Q: The target is an ArsR family transcriptional regulator, with this sequence: MRDVTIKVADEKDLEFMLGLETLGIKRTVACVITFLKDQNERSSRDIEVATGLRQPEVSIAMQTLRERGWLKEYEIKSSGKGRPLKIYALRATIDEIINYCEAEKSRESARISEAIQKLKDLSSA

The starting nanobody, numbered sequentially along its chain, is: QVQLQESGGGLVQAGGSLRLSCAASGNISSKNVRGWYRQAPGKEREFVAAIFSSGFTYYADSVKGRFTISRDNAKNTVYLQMNSLKPEDTAVYYCASGANDYWGQGTQVTVSS

In silico complex, binder last:
Amino acid sequence: MRDVTIKVADEKDLEFMLGLETLGIKRTVACVITFLKDQNERSSRDIEVATGLRQPEVSIAMQTLRERGWLKEYEIKSSGKGRPLKIYALRATIDEIINYCEAEKSRESARISEAIQKLKDLSSA
Amino acid sequence: QVQLQESGGGLVQAGGSLRLSCAASGNISSKNVRGWYRQAPGKEREFVAAIFSSGFTYYADSVKGRFTISRDNAKNTVYLQMNSLKPEDTAVYYCASGANDYWGQGTQVTVSS
């Protein structure tokens, strides 16, 4: 599936994003990880402009990263009445993210194998 | 050892201009947000301007249109061009990097009426 609304800086970034998708990461989250990789600090506006994602999509992706402990975030507050500027970066390294994905796939595979064996045992009894 | 070094402060008349510089050592990542803050006597430190590695900039309302932040990646240096200076801009100006984990020593800017 092609998503023409998501912008990617180069072919290596596209391959990286698609690789994360293959590991089971939702496309919007994979896109954000790709834009934040190498410890880049980005605003939510940076992410929206660079990726083509809308603010609600960015917000949902950030919540996913936050829940997994992969997100570093902070605010810059102006003295005016303006909204604070939120800044995001990855707390996790790419290797840590990949290792997490590998572990999740392994656990799922083991669970599936156990379920299959249990069904075989039940059907032969 | 100092990781962020400000320079370019001084005394200037209202309406004048100054250009501040903030040189960073190699330990300061070019991928971090770089920013300027200021602190007047008896007041809390306040945000002035920020520049992202993407090139995006953000300014406090009080300085928009008068101040311009820029960067020279080859020199790992960030600049603050301050135009149309007002006595209210008098403060010690600090540069910062990386979720404000790194701060310079500050440079005094004094704007006389």

A: All structures and changes in binding here are computed, not measured.

Q: The first variant combines V33I, F52Y, Y58D and D101Y. Binder Val33 touches target Glu41 and Ile87, Phe52 lies against target Arg42, Ser43, Leu85 and Ile87, Tyr58 contacts target Arg83 and Leu85, and Asp101 pairs with target Lys72. Would dropping it mean missing a better predicted binder?

A: No, drop it; predicted binding declines. No reliable bound arrangement emerges, and no single mutation can be blamed.

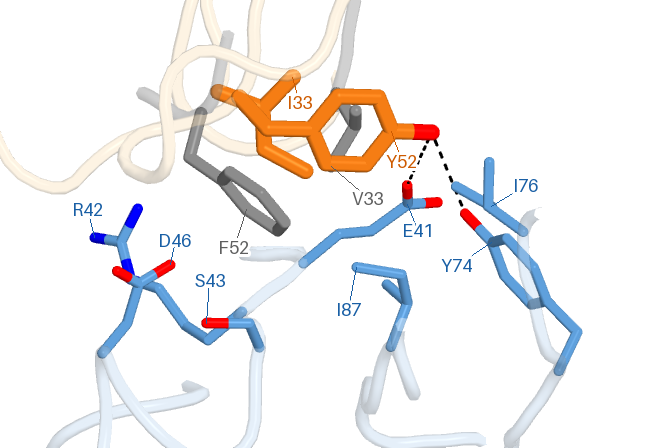
F52Y and V33I near target Glu41, Arg42 and Ile87, with old side chains gray, new ones orange and target residues blue. In every panel, a dashed line is a polar contact in that particular model; the description keeps to bonds found in a majority of the models.

Q: Hypothetically, would F52K alone, replacing that CDR2 ring against target Leu85 and Ile87, make binding worse or better?

A: Worse, in the prediction, with no dependable pose. Lysine probably cannot replace the ring's packing, and it brings positive charge near target Arg42.

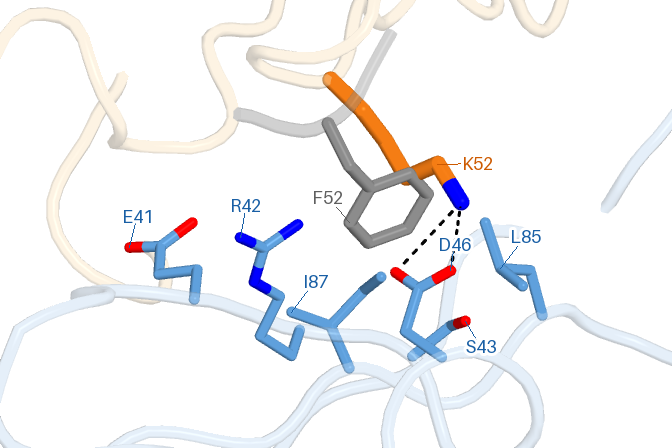
F52K beside target Arg42, Leu85 and Ile87.

Q: Binder Asn32 touches target Glu41, Ser53 and Ser54 hydrogen-bond to target Arg42 and Asp46 respectively, and Gly98 grazes target Glu41 and Tyr74. Does combining N32D, S53A, S54E and G98P hurt predicted binding?

A: No, it helps, and this becomes the parent. Asp32 forms a salt bridge with target Lys72, despite lying near the like-charged Glu41, and Glu54 forms one with target Arg42. Ala53 rests on target Asn40, while Pro98 brushes target Tyr74 and Ile76. Charge pairing may contribute, but this variant cannot apportion the credit.

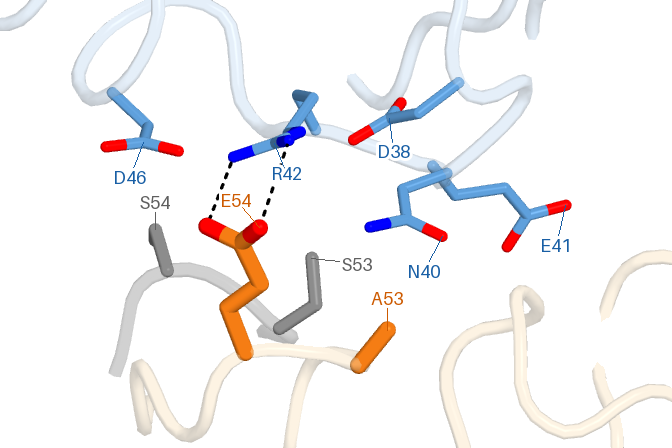
S54E and S53A near target Asn40, Arg42 and Asp46.

Q: Binder Phe52 now touches target Glu41 as well. I'm tempted to skip F52Y on its own. Would I miss a better predicted binder?

A: No, skip it; predicted binding falls sharply, and no convincing complex forms. Tyrosine adds only a hydroxyl, which suggests the site has no room or partner for one.

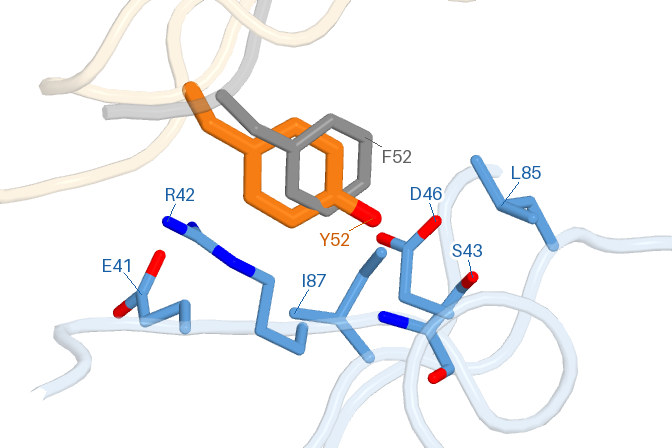
F52Y among target Glu41, Arg42, Ser43 and Ile87.

Q: Binder Asp32, in CDR1, sits against target Glu41 and pairs with Lys72. Would D32S be expected to make binding worse or better?

A: Worse. Ser32 only skims target Gln39 and Glu41, and binder Lys31 loses its hydrogen bond to target Asp38. New contacts appear elsewhere, but the lost salt bridge seems to outweigh both those and any relief from repulsion.

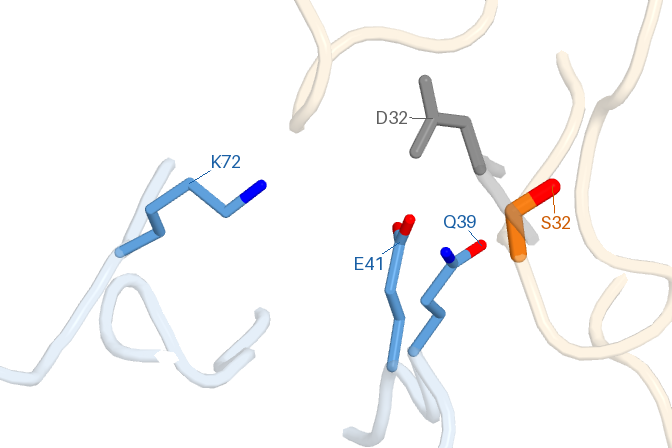
D32S near target Gln39, Glu41 and Lys72.

Q: Binder Val33 hydrogen-bonds through its backbone to target Glu41 and leans on Ile87. Does V33I alone hurt predicted binding?

A: Yes, badly, leaving no trustworthy pose. Even one extra carbon may crowd this spot and displace the backbone bond.

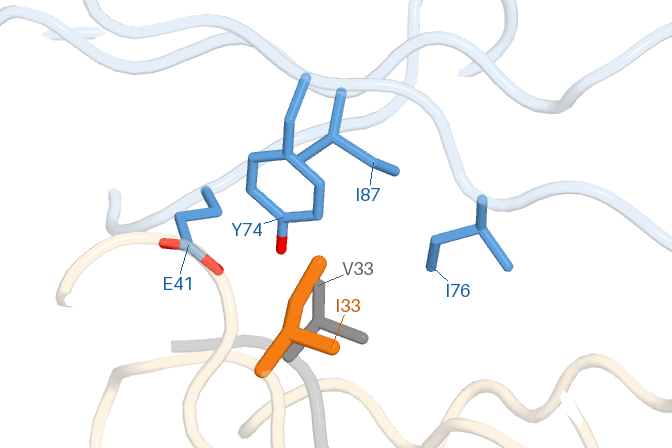
V33I near target Glu41 and Ile87.

Q: E54S removes the binder's CDR2 salt bridge to target Arg42. Would leaving it out cost me a better predicted binder?

A: No, it is predicted to bind about the same, so Glu54 stays. Serine hardly reaches target Arg42, so that bridge probably contributes little to the earlier gain.

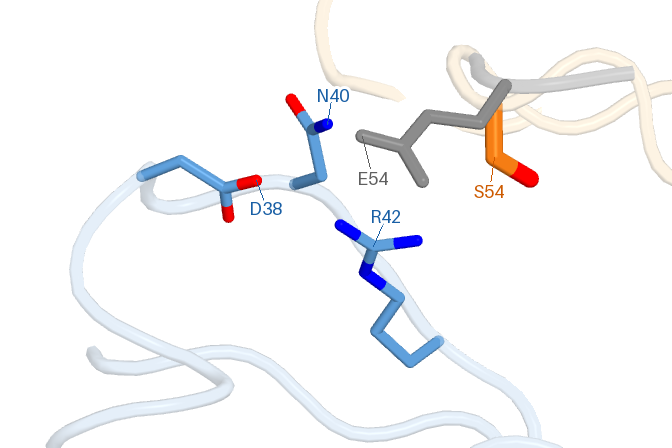
E54S beside target Asn40 and Arg42.

Q: Binder Lys31 hydrogen-bonds to the backbones of target Asp38 and Glu41, and lies along Gln39 and Asn40. Would K31Y be worse or better?

A: Far worse, as modelled, with no credible docking. A rigid ring probably cannot follow this target loop as the flexible, positively charged lysine does.

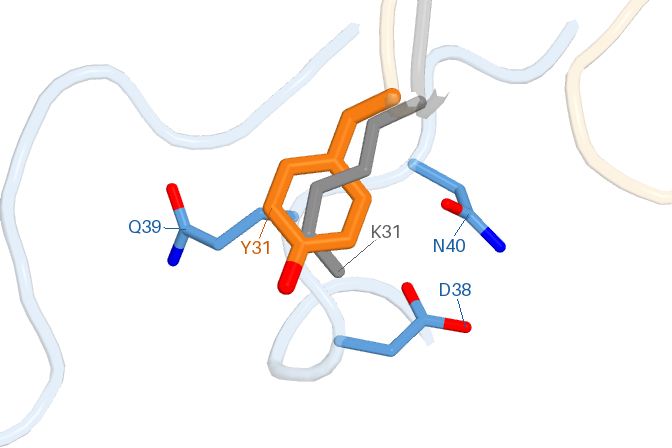
K31Y beside target Asp38, Gln39 and Asn40.

Q: Binder Val33, Glu54, Tyr58 and Ala99 contact target Ile87, Arg42, Leu85 and Tyr74, respectively. Does combining V33M, E54P, Y58F and A99P hurt predicted binding?

A: Yes, severely, and no reliable pose remains. Methionine could crowd position 33, or the prolines could distort their loops, but the effects cannot be separated.

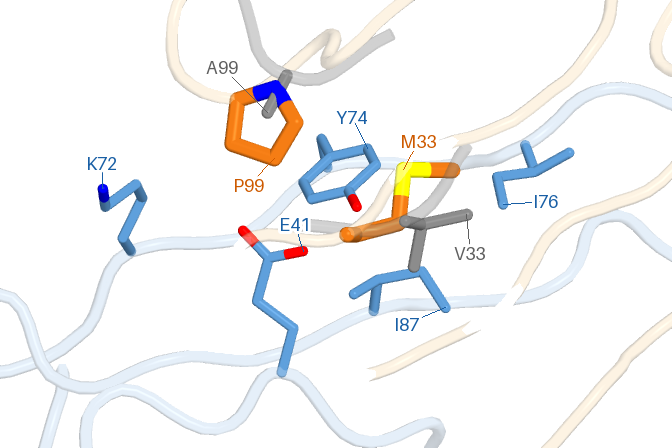
V33M and A99P near target Glu41, Tyr74 and Ile87.

Q: F52Q puts an amide where the binder's ring meets target residues 41 to 43, Leu85 and Ile87. If I discard it, do I lose a better predicted binder?

A: No, discard it; predicted binding drops steeply, without a settled pose. Like lysine and tyrosine, glutamine adds polarity where a wholly nonpolar ring seems to fit best.

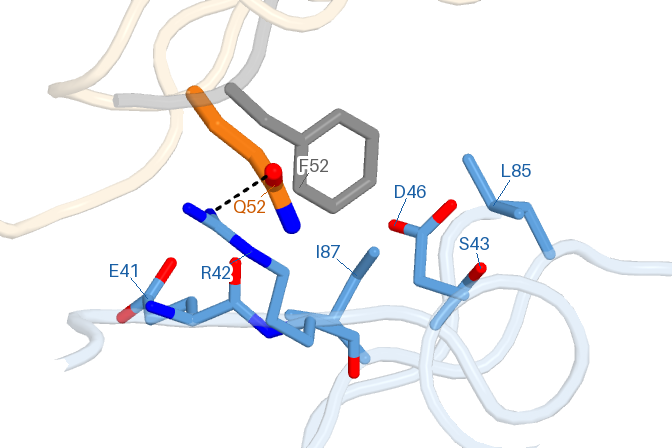
F52Q among target Arg42, Ser43, Leu85 and Ile87.

Q: Binder Ala99, in CDR3, rests on target Tyr74. Hypothetically, would A99K make binding worse or better?

A: Much worse, by prediction, and the complex becomes uncertain. Lysine may be too long here, and nearby target Lys72 could repel it.

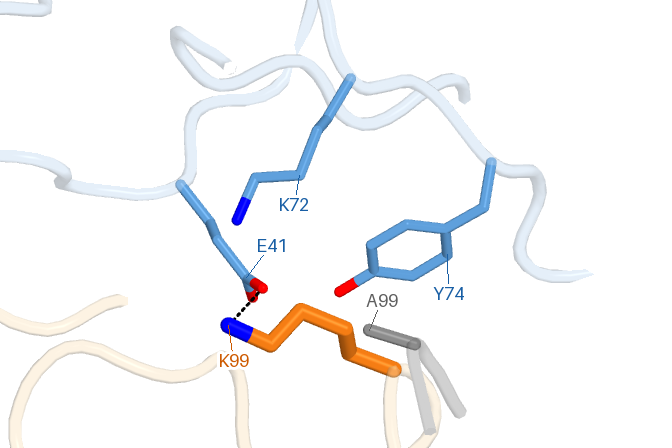
A99K near target Glu41, Lys72 and Tyr74.

Q: Binder Phe56, in CDR2, has no stable target contact in this parent. Does F56K hurt predicted binding?

A: No, it helps, and it is carried forward. Lys56 lies against Asp46 on a target helix and forms a salt bridge with it. Binder Tyr58 also gains a hydrogen bond to target Ser43, and Pro98 settles onto target Tyr74. A polar side chain plausibly suits this charged patch better than an idle ring.

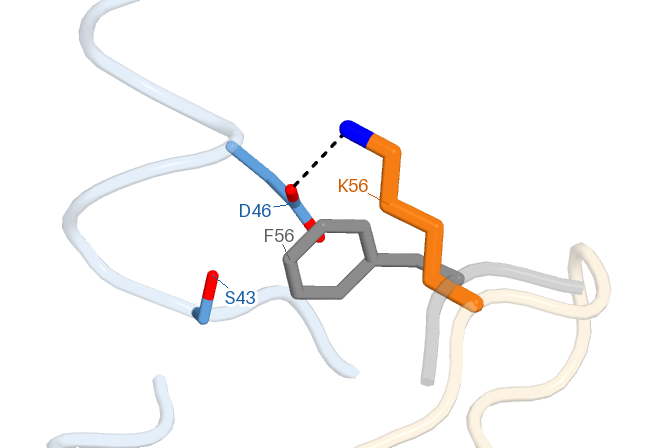
F56K near target Ser43 and Asp46.

Q: K56Q neutralizes that partner of target Asp46. I'm tempted to drop it. Would I miss a better predicted binder?

A: No, predicted binding is about the same, and Lys56 stays. Gln56 only grazes target Asp46, while binder Glu54 gains a hydrogen bond to target Asn40. Either that compensates, or replacing phenylalanine with something polar matters more than the charge.

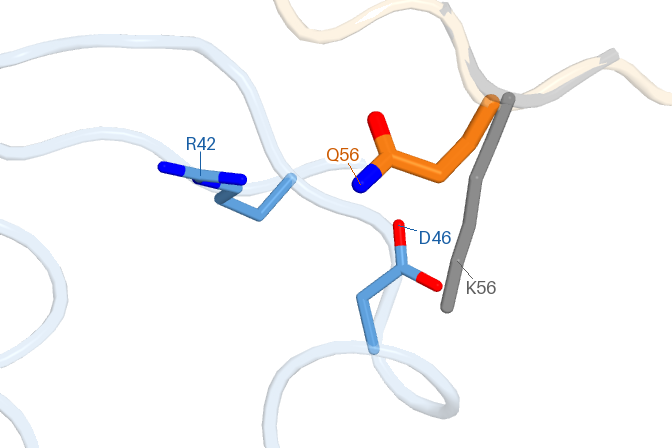
K56Q near target Arg42 and Asp46.

Q: Would A99G, removing the binder's methyl group from against target Tyr74, be worse or better?

A: Better, in the prediction, making this the parent. Gly99 only brushes target Glu41, Lys72 and Tyr74, but binder Asn100 gains a hydrogen bond to Lys72. Glycine's small size and flexibility may let CDR3 settle more favorably, consistent with the loss seen for lysine.

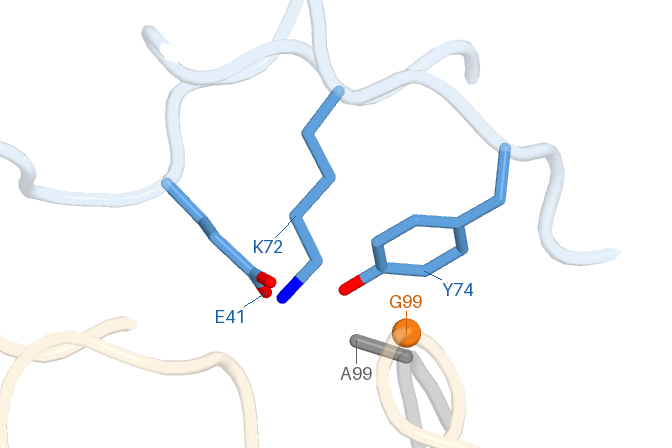
A99G near target Glu41, Lys72 and Tyr74.

Q: Binder Lys31, Asp32 and Val33 hold the target's loop from Asp38 to Glu41, Asp32 also pairs with target Lys72, and Gly99 skims target Tyr74. Does combining K31R, D32H, V33I and G99D hurt predicted binding?

A: Yes, greatly, with no believable pose. V33I is a suspect, given its effect alone on an earlier parent, but the others may contribute.

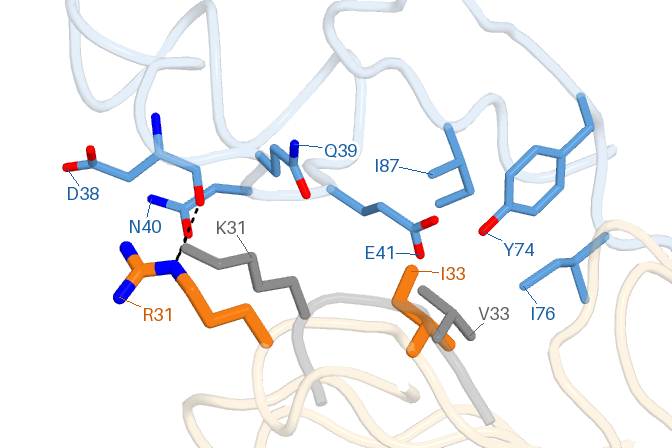
K31R and V33I near target Asp38, Asn40, Glu41 and Ile87.

Q: Binder Tyr58, in CDR2, lies on target Leu85. Would omitting Y58I mean missing a better predicted binder?

A: No, it is predicted to bind about equally, so Tyr58 stays. Ile58 lightly touches target Ile76 and Leu85, and binder Phe52 loses contact with Leu85. The contacts don't explain why this costs so little.

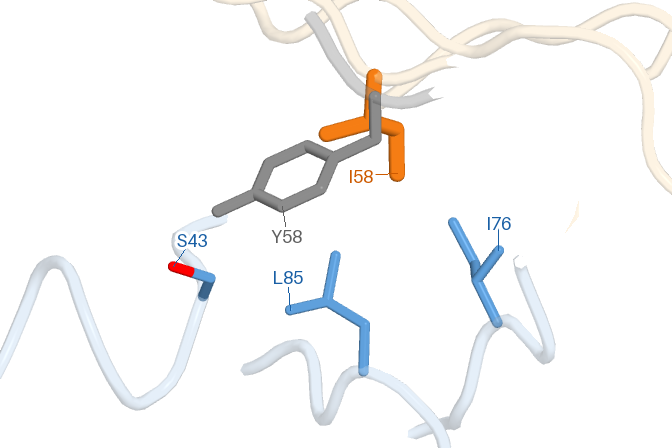
Y58I near target Ser43, Ile76 and Leu85.

Q: Binder Asp32 still sits by target Glu41 and pairs with Lys72. Would D32E make binding worse or better?

A: Neither, as computed, so Asp32 stays. Glu32 keeps both the salt bridge and the contact with target Glu41, suggesting that charge matters more than length here.

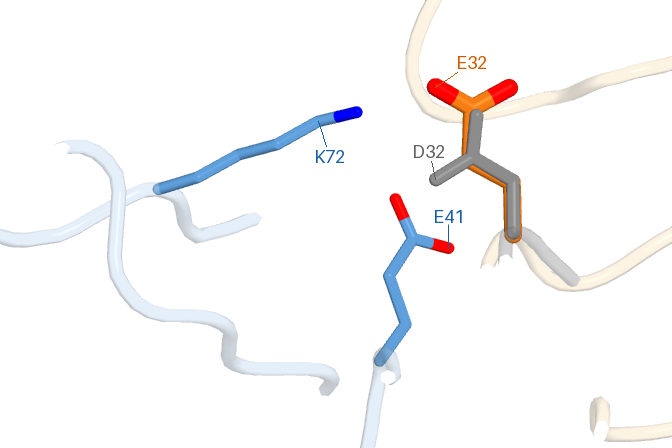
D32E beside target Glu41 and Lys72.

Q: Which design comes out best overall?

A: The one carrying N32D, S53A, S54E, F56K, G98P and A99G. It is predicted to bind far better than the start, with moderate confidence in the modelled interface. Its sequence is: QVQLQESGGGLVQAGGSLRLSCAASGNISSKDVRGWYRQAPGKEREFVAAIFAEGKTYYADSVKGRFTISRDNAKNTVYLQMNSLKPEDTAVYYCASPGNDYWGQGTQVTVSS

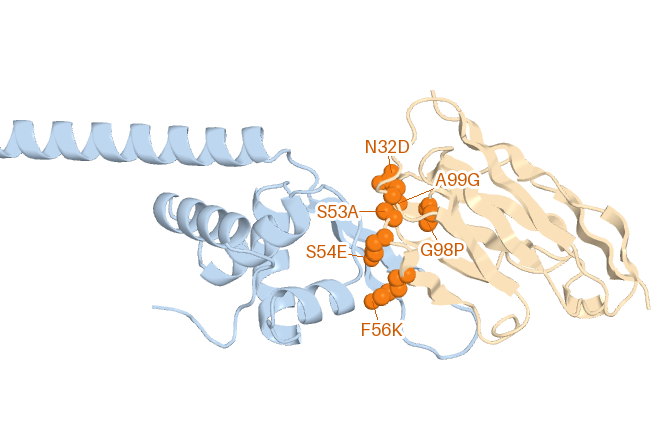
The whole final complex, with the target pale blue, the binder pale orange and side chains that differ from the start as orange spheres.

Q: What does this target want from a binder?

A: The predictions favor a close fit to the target's loop from Asp38 to Ser43 and its neighboring strands. On the binder, that means lysine at 31 along the loop, valine at 33 with its backbone bonded to target Glu41, and phenylalanine at 52 reaching target Leu85 and Ile87. They also favor an acidic residue at 32 for target Lys72, lysine or glutamine at 56 near target Asp46, and glycine at 99 beside target Tyr74. Positions 54 and 58 are more forgiving, accepting serine and isoleucine respectively.

They disfavor tyrosine at 31, serine at 32, extra bulk at 33, polar groups at 52 and lysine at 99.